The starting design is an 86-residue helical minibinder that sits against several strands and loops of bacterial DNA primase, the enzyme that makes RNA primers for DNA replication.

Target sequence: MEPQVIHLDIAKMPLTDFMKALGQEHPVAADGDLRIYNSPYDSSAKGTMVINVRTNLWRDTKSGANGGIYDLAYEMTGCANKSELNRYIAGEMNALQKKQLKAEEKTEPPKPKRKMRL

Starting design: HLYHPSEREKREMRRVADAVAELLRRAGKDLRLLRRAYRIGMRYVRILANSAAEPLYYRFVALAYAAWFKIQEVLAEERRARGGGR

In silico complex, binder last:
Amino acid sequence: MEPQVIHLDIAKMPLTDFMKALGQEHPVAADGDLRIYNSPYDSSAKGTMVINVRTNLWRDTKSGANGGIYDLAYEMTGCANKSELNRYIAGEMNALQKKQLKAEEKTEPPKPKRKMRL
Amino acid sequence: HLYHPSEREKREMRRVADAVAELLRRAGKDLRLLRRAYRIGMRYVRILANSAAEPLYYRFVALAYAAWFKIQEVLAEERRARGGGR
């Protein structure tokens, strides 16, 4: 059975979406084009992963590693084989998509309620 | 062990962060100024990496990275202007 993430251009996948798939739903801080995360591949490295959402590039200030989504997948897996990286990325994004669909199914039907903007 | 900067130390670090932010604003594409901003920012990133002052840590990370990404943009532009061999 094929993966269910169709029409995915992995090279253009937002790194912030991939970070959600890797377990970081939100950055720990944001400033302009920058989103700061904990390292997804070094659990001791807090606040060292920085993503520029304008360029869709990242850098880890502790290790000096940087690049795009394939470079991040390489850091996660240790594998340089492009087909394996594609499968890894697609697999993580498919799992995220399934999780998001299940969360939306559990959301109660929309019902207009008074809301005050804060 | 977790580093707990004093209130005086935090005030001085906030002044440094403000100075780096100003340096970045006036640097434009000047690599010498951008690299200075990056070096100063990263010094405080390393000092604060295991500290109780997380907002200062994140501020210095943001400053250092603004400089680092801008440096990469300027270097890429310079490579293209010199004839663009890849």

Every structure and binding effect described here is computed rather than measured.

The binder's third helix supplies most of the interface. Its Tyr57 meets target Gly47, while its Tyr58, Val61 and Ala62 cover a patch formed by target Val28, Ala29, Asp31 and Ile36. Farther along, its Tyr65, Trp68 and Phe69 lie across the surface around target Val50, Leu57 and Arg59, and its Glu73 pairs with target Arg54. From the second helix, binder Tyr38 hydrogen-bonds to target Arg59.

Each candidate makes one change to the parent, the best design so far.

## Candidate 1: Tyr57Leu

With Tyr57Leu, predicted affinity for the target worsens. The parent's tyrosine rests against target Gly47 and hydrogen-bonds to its backbone. Leucine is shorter and its side chain cannot make that bond, a plausible cause, although the candidate has no reliable bound structure. Tyr57 stays.

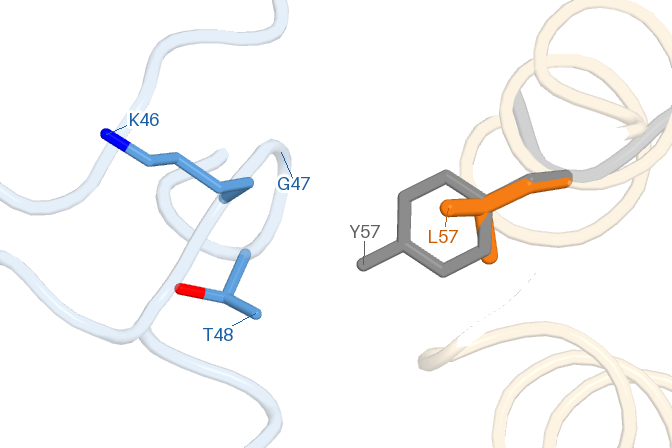
Tyr57Leu is laid onto the parent's pose, with the old side chain gray, the new one orange, and target Lys46, Gly47 and Thr48 blue. In every panel, a dashed line is a polar contact in that particular model; only those that persist from model to model count as bonds in the text.

## Candidate 2: Tyr58Gln

Tyr58Gln seems to hurt modelled binding. Binder Tyr58 lies against target Val28, Ala29 and Ile36, all nonpolar, and a polar amide probably covers them less well than a ring. The candidate's placement is uncertain, and the parent is kept.

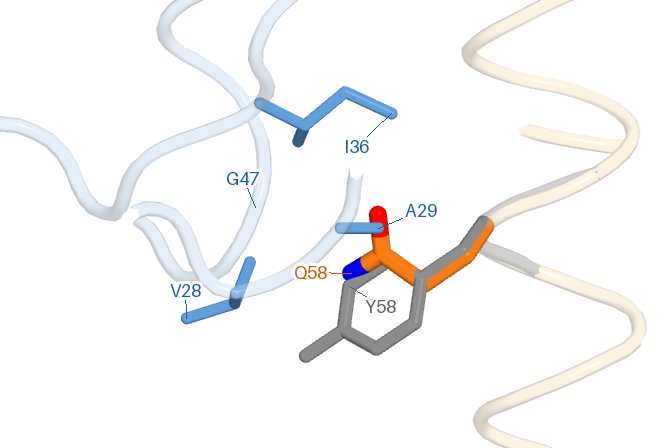
Tyr58Gln is laid onto the parent's pose beside target Val28, Ala29, Ile36 and Gly47.

## Candidate 3: Tyr58Ala

Carrying Tyr58Ala, the binder is predicted to interact more weakly than the parent does. No dependable pose emerges, but a lone methyl group would presumably leave much of target Val28, Ala29 and Ile36 uncovered. The change is dropped.

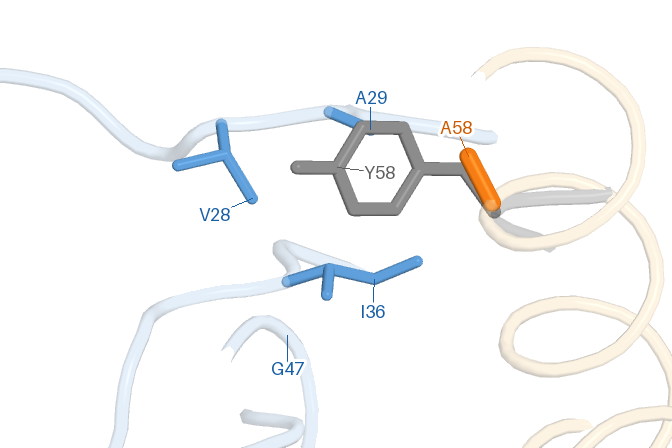
Tyr58Ala is overlaid on the parent's pose near target Val28, Ala29, Ile36 and Gly47.

## Candidate 4: Tyr58Met

After Tyr58Met, computed binding moves downward from the parent's. Methionine is nonpolar and fairly large, so the result suggests that the same patch asks for more than hydrophobicity, perhaps a broad, flat ring. The new contacts cannot be assigned with confidence, and Tyr58 remains.

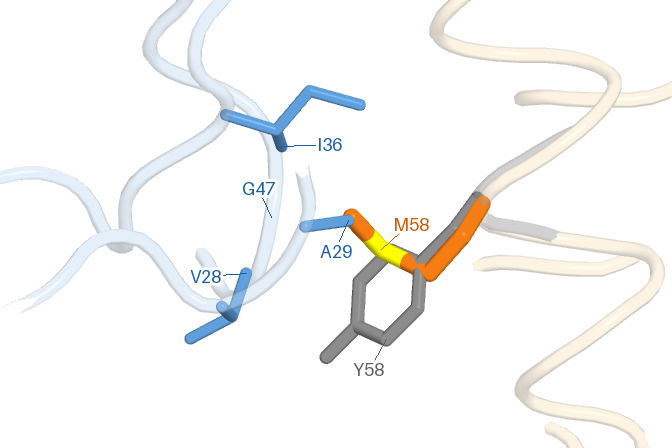
Tyr58Met is superimposed on the parent's pose with target Val28, Ala29, Ile36 and Gly47.

## Candidate 5: Ala62Leu

Relative to the parent, Ala62Leu makes a far better predicted binder. Alanine touches only target Asp31, whereas leucine keeps that contact and also reaches target Ala30 and Ile36. The larger side chain appears to fill spare room between helix and strands, burying more nonpolar surface. This candidate becomes the parent.

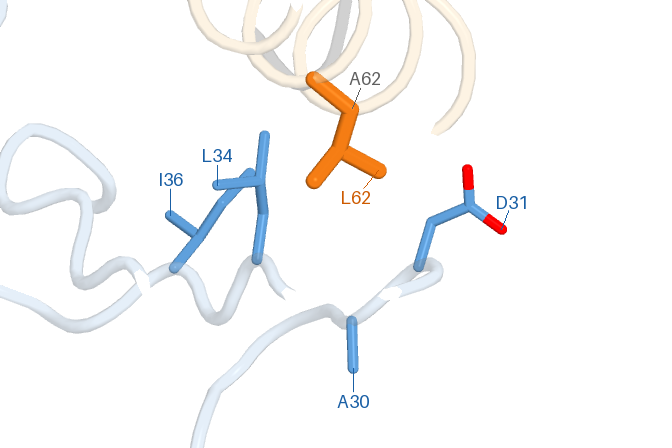
Ala62Leu is shown with target Ala30, Asp31, Leu34 and Ile36.

## Candidate 6: Glu54Arg

The predicted binding outcome for Glu54Arg is a gain over the parent. The glutamate, on the binder's third helix, has no lasting contact with the target, while arginine hydrogen-bonds to the backbone of target Lys46. Its length and hydrogen-bond donors probably help it reach this loop. Binder Arg54 is carried forward with Leu62.

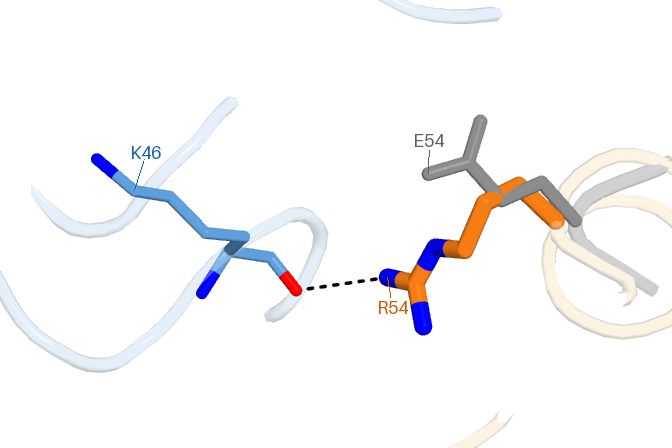
Binder Glu54Arg is shown beside target Lys46.

## Candidate 7: Tyr58Phe

With Tyr58Phe, computed affinity declines. Phenylalanine touches target Val28, Ala29 and Ile36 just as tyrosine does, so the contacts do not explain the loss. Only the hydroxyl is missing, which implies that it contributes in some way. The parent is unchanged.

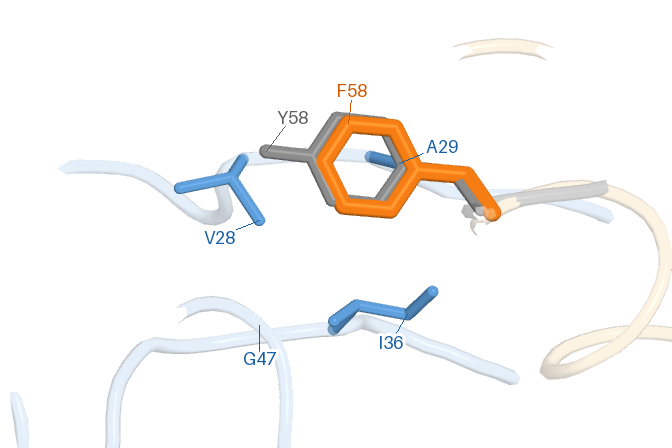
Tyr58Phe appears with target Val28, Ala29, Ile36 and Gly47.

## Candidate 8: Leu62His

Leu62His appears to hurt predicted binding severely. In the current parent, Leu62 touches target Leu34 as well as Ala30, Asp31 and Ile36. Histidine retains only Asp31, suggesting that its rigid, polar ring fits poorly among the nonpolar side chains. Leu62 stays.

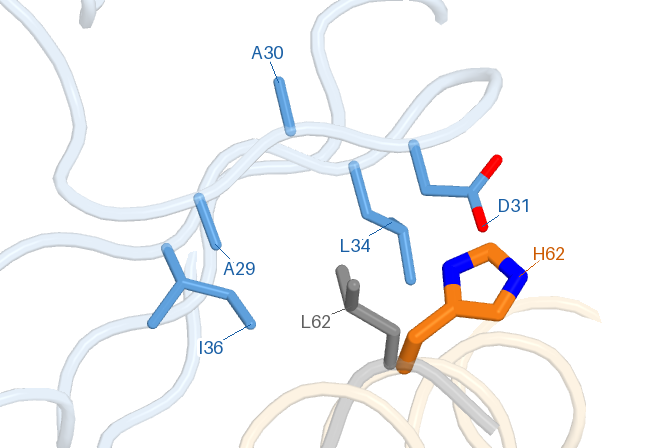
Leu62His is shown among target Ala29, Ala30, Asp31, Leu34 and Ile36.

## Candidate 9: Glu73Asp

Carrying Glu73Asp, the binder forms a weaker modelled interaction than the parent. The salt bridge to target Arg54 survives, but binder Leu62, Trp68 and Phe69 lose touch with target Leu34, Asn66 and Trp58, respectively. Aspartate is one carbon shorter, so the helix may shift to preserve the charge pair at the expense of packing. Glu73 is retained.

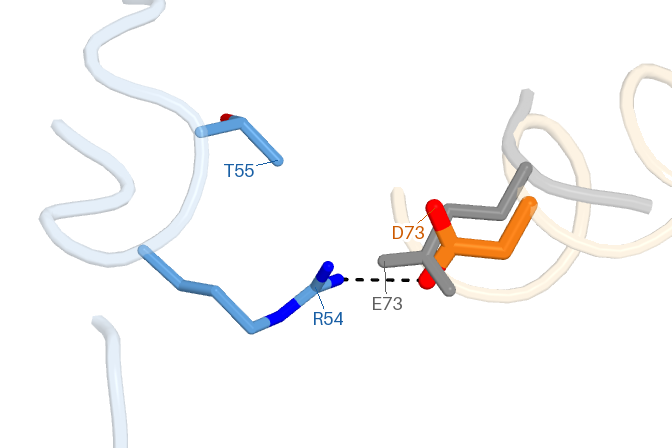
Glu73Asp is shown beside target Arg54 and Thr55.

## Candidate 10: Val61Ala

After Val61Ala, predicted binding falls far below the parent's. In this parent the valine sits against target Ile36 and Thr61, whereas alanine only grazes Ile36. Removing two methyl groups probably leaves a gap within the interface, and the change is discarded.

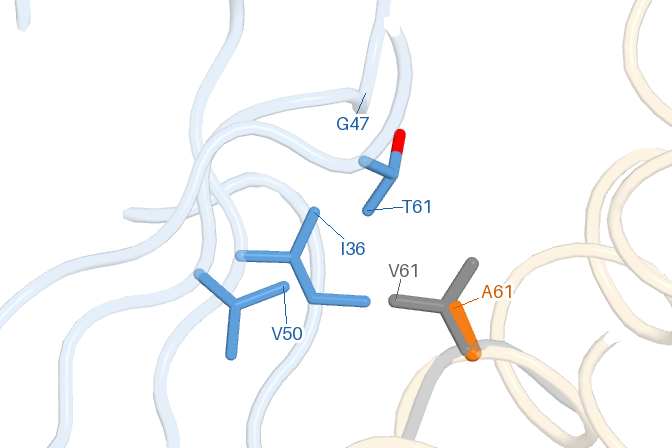
Binder Val61Ala appears with target Ile36, Gly47, Val50 and Thr61.

## Candidate 11: Tyr58Leu

Compared with the parent, Tyr58Leu makes a much poorer predicted binder. Leucine still meets target Ala29 and Ile36 but misses Val28, and binder Leu62 loses target Leu34. A branched side chain apparently cannot span the patch as the ring does. Tyr58 is kept.

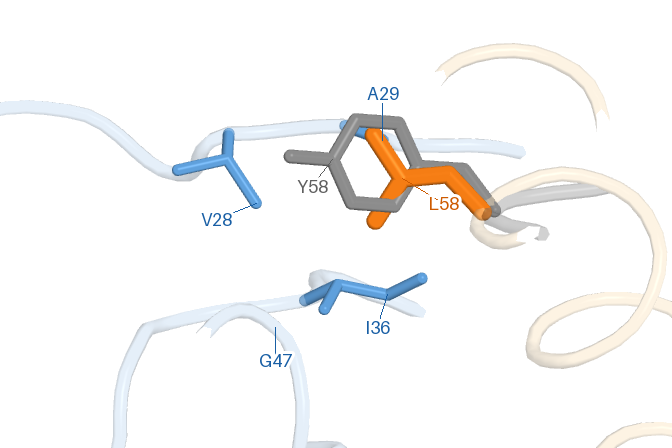
Tyr58Leu is shown with target Val28, Ala29, Ile36 and Gly47.

## Candidate 12: Leu62Gln

The computed binding outcome for Leu62Gln is a large loss. Leucine nestles among target Ala30, Asp31, Leu34 and Ile36, while the glutamine candidate cannot be placed reliably. The two residues are similar in size, so this result, like that for histidine, points to a need for nonpolar bulk. The parent stands.

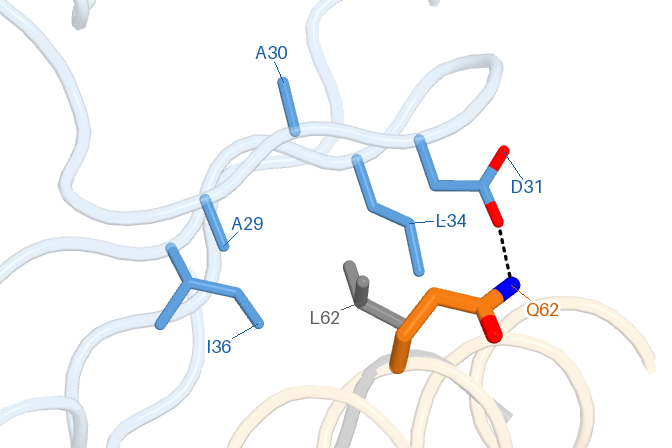
Leu62Gln appears among target Ala29, Ala30, Asp31, Leu34 and Ile36.

## Candidate 13: Glu73Met

With Glu73Met, predicted affinity worsens sharply. Uncharged methionine gives up the salt bridge to target Arg54 and finds no stable contact in its place. The milder loss with aspartate suggests that charge matters most here and reach second. Glu73 remains.

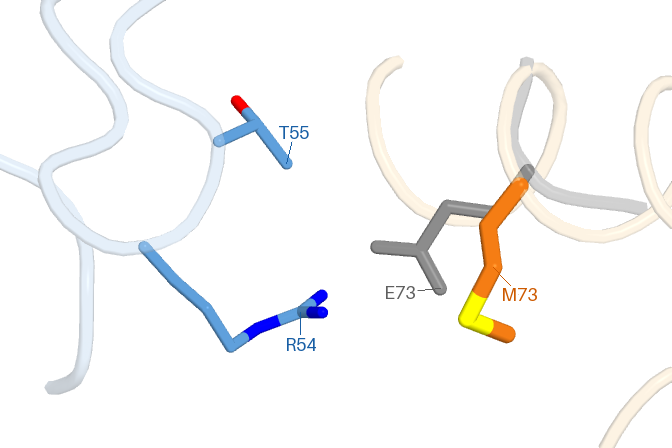
Glu73Met is shown near target Arg54 and Thr55.

## Candidate 14: Phe69Ile

Phe69Ile seems to do great harm to modelled binding. The phenyl ring contacts target Leu34, Asn52, Leu57 and Trp58, while isoleucine holds none of them steadily, probably because it is too short. Binder Tyr65 also exchanges target Thr61 for Leu34. The change is dropped.

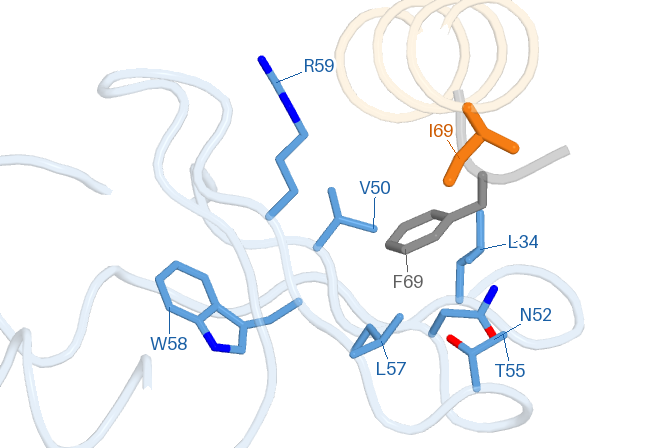
Phe69Ile is shown with target Leu34, Val50, Asn52, Thr55, Leu57, Trp58 and Arg59.

## Candidate 15: Tyr65Trp

Carrying Tyr65Trp, the binder is expected to interact far more weakly than the parent. Tyrosine fits against target Val50, Arg59 and Thr61. The larger indole may crowd this site, though there is no trustworthy pose to confirm it. The parent is retained.

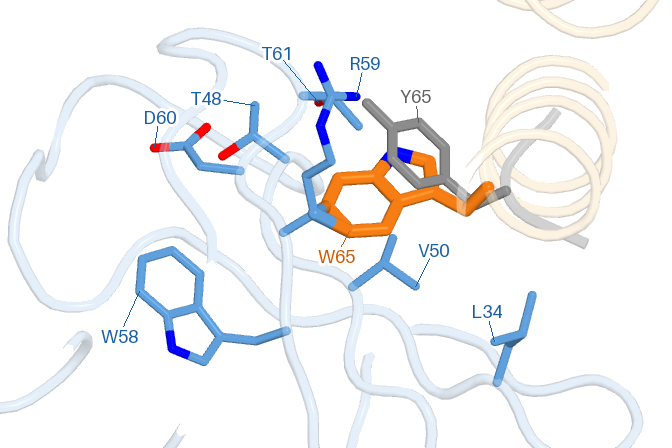
Tyr65Trp appears with target Leu34, Thr48, Val50, Trp58, Arg59, Asp60 and Thr61.

## Candidate 16: Tyr65Met

After Tyr65Met, computed binding moves upward from the parent's. Methionine keeps the contacts with target Val50, Arg59 and Thr61. Elsewhere, Met42 on the binder's second helix now reaches target Thr61, while binder Arg54 loses its hydrogen bond to target Lys46. A slim, flexible side chain may let the helices settle more closely, consistent with the loss for bulky tryptophan. The change is kept.

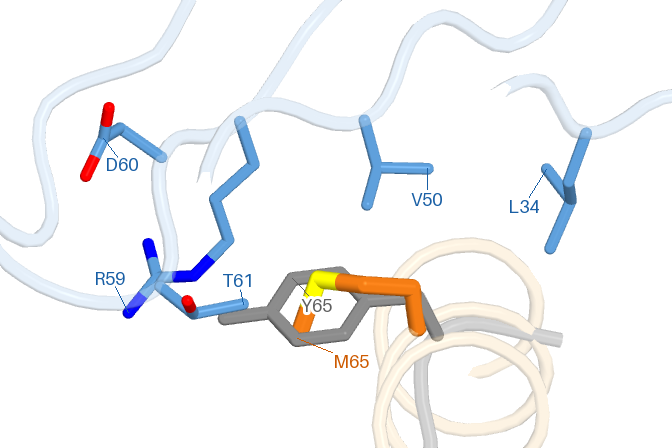
Tyr65Met is shown with target Leu34, Val50, Arg59, Asp60 and Thr61.

## The resulting design

The best design overall is candidate 16, which combines Glu54Arg, Ala62Leu and Tyr65Met. It is predicted to bind far better than the start, with a confidently modelled interface.

Final sequence: HLYHPSEREKREMRRVADAVAELLRRAGKDLRLLRRAYRIGMRYVRILANSAARPLYYRFVLLAMAAWFKIQEVLAEERRARGGGR

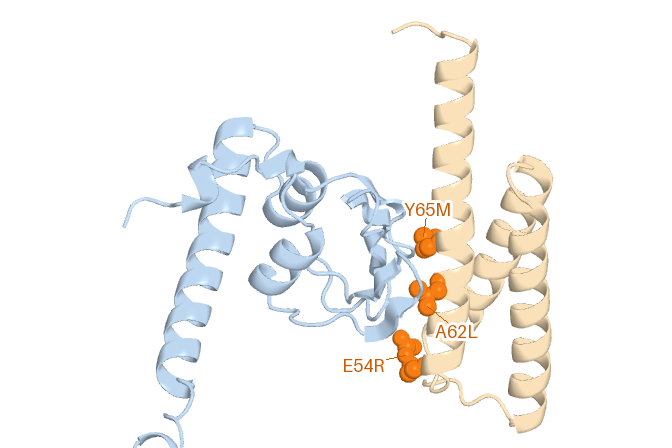
The whole final complex is shown with the target pale blue, the binder pale orange, and the side chains that differ from the start as orange spheres.

The predictions favor a helix that lays closely fitted nonpolar side chains across the target's strands. Binder Tyr58, Val61 and Leu62 surround target Ile36, with tyrosine preferred at 58 even over phenylalanine, valine over alanine at 61, and leucine over small or polar residues at 62. Binder position 69 favors an aromatic ring, whereas position 65 does best with flexible methionine.

Polar contacts flank this core. The models favor binder Tyr57 at the backbone of target Gly47, and a long acidic side chain at binder position 73 opposite target Arg54. Arginine is preferred to glutamate at binder position 54, although its hydrogen bond is absent from the final model. Binder Tyr38, Met42 and Trp68 also touch the target, but no candidate tests them.

By these predictions, the changes to avoid are shrinking binder positions 57, 58, 61 or 69, putting polar side chains at 62, enlarging 65 to tryptophan, and shortening or neutralizing the acid at 73.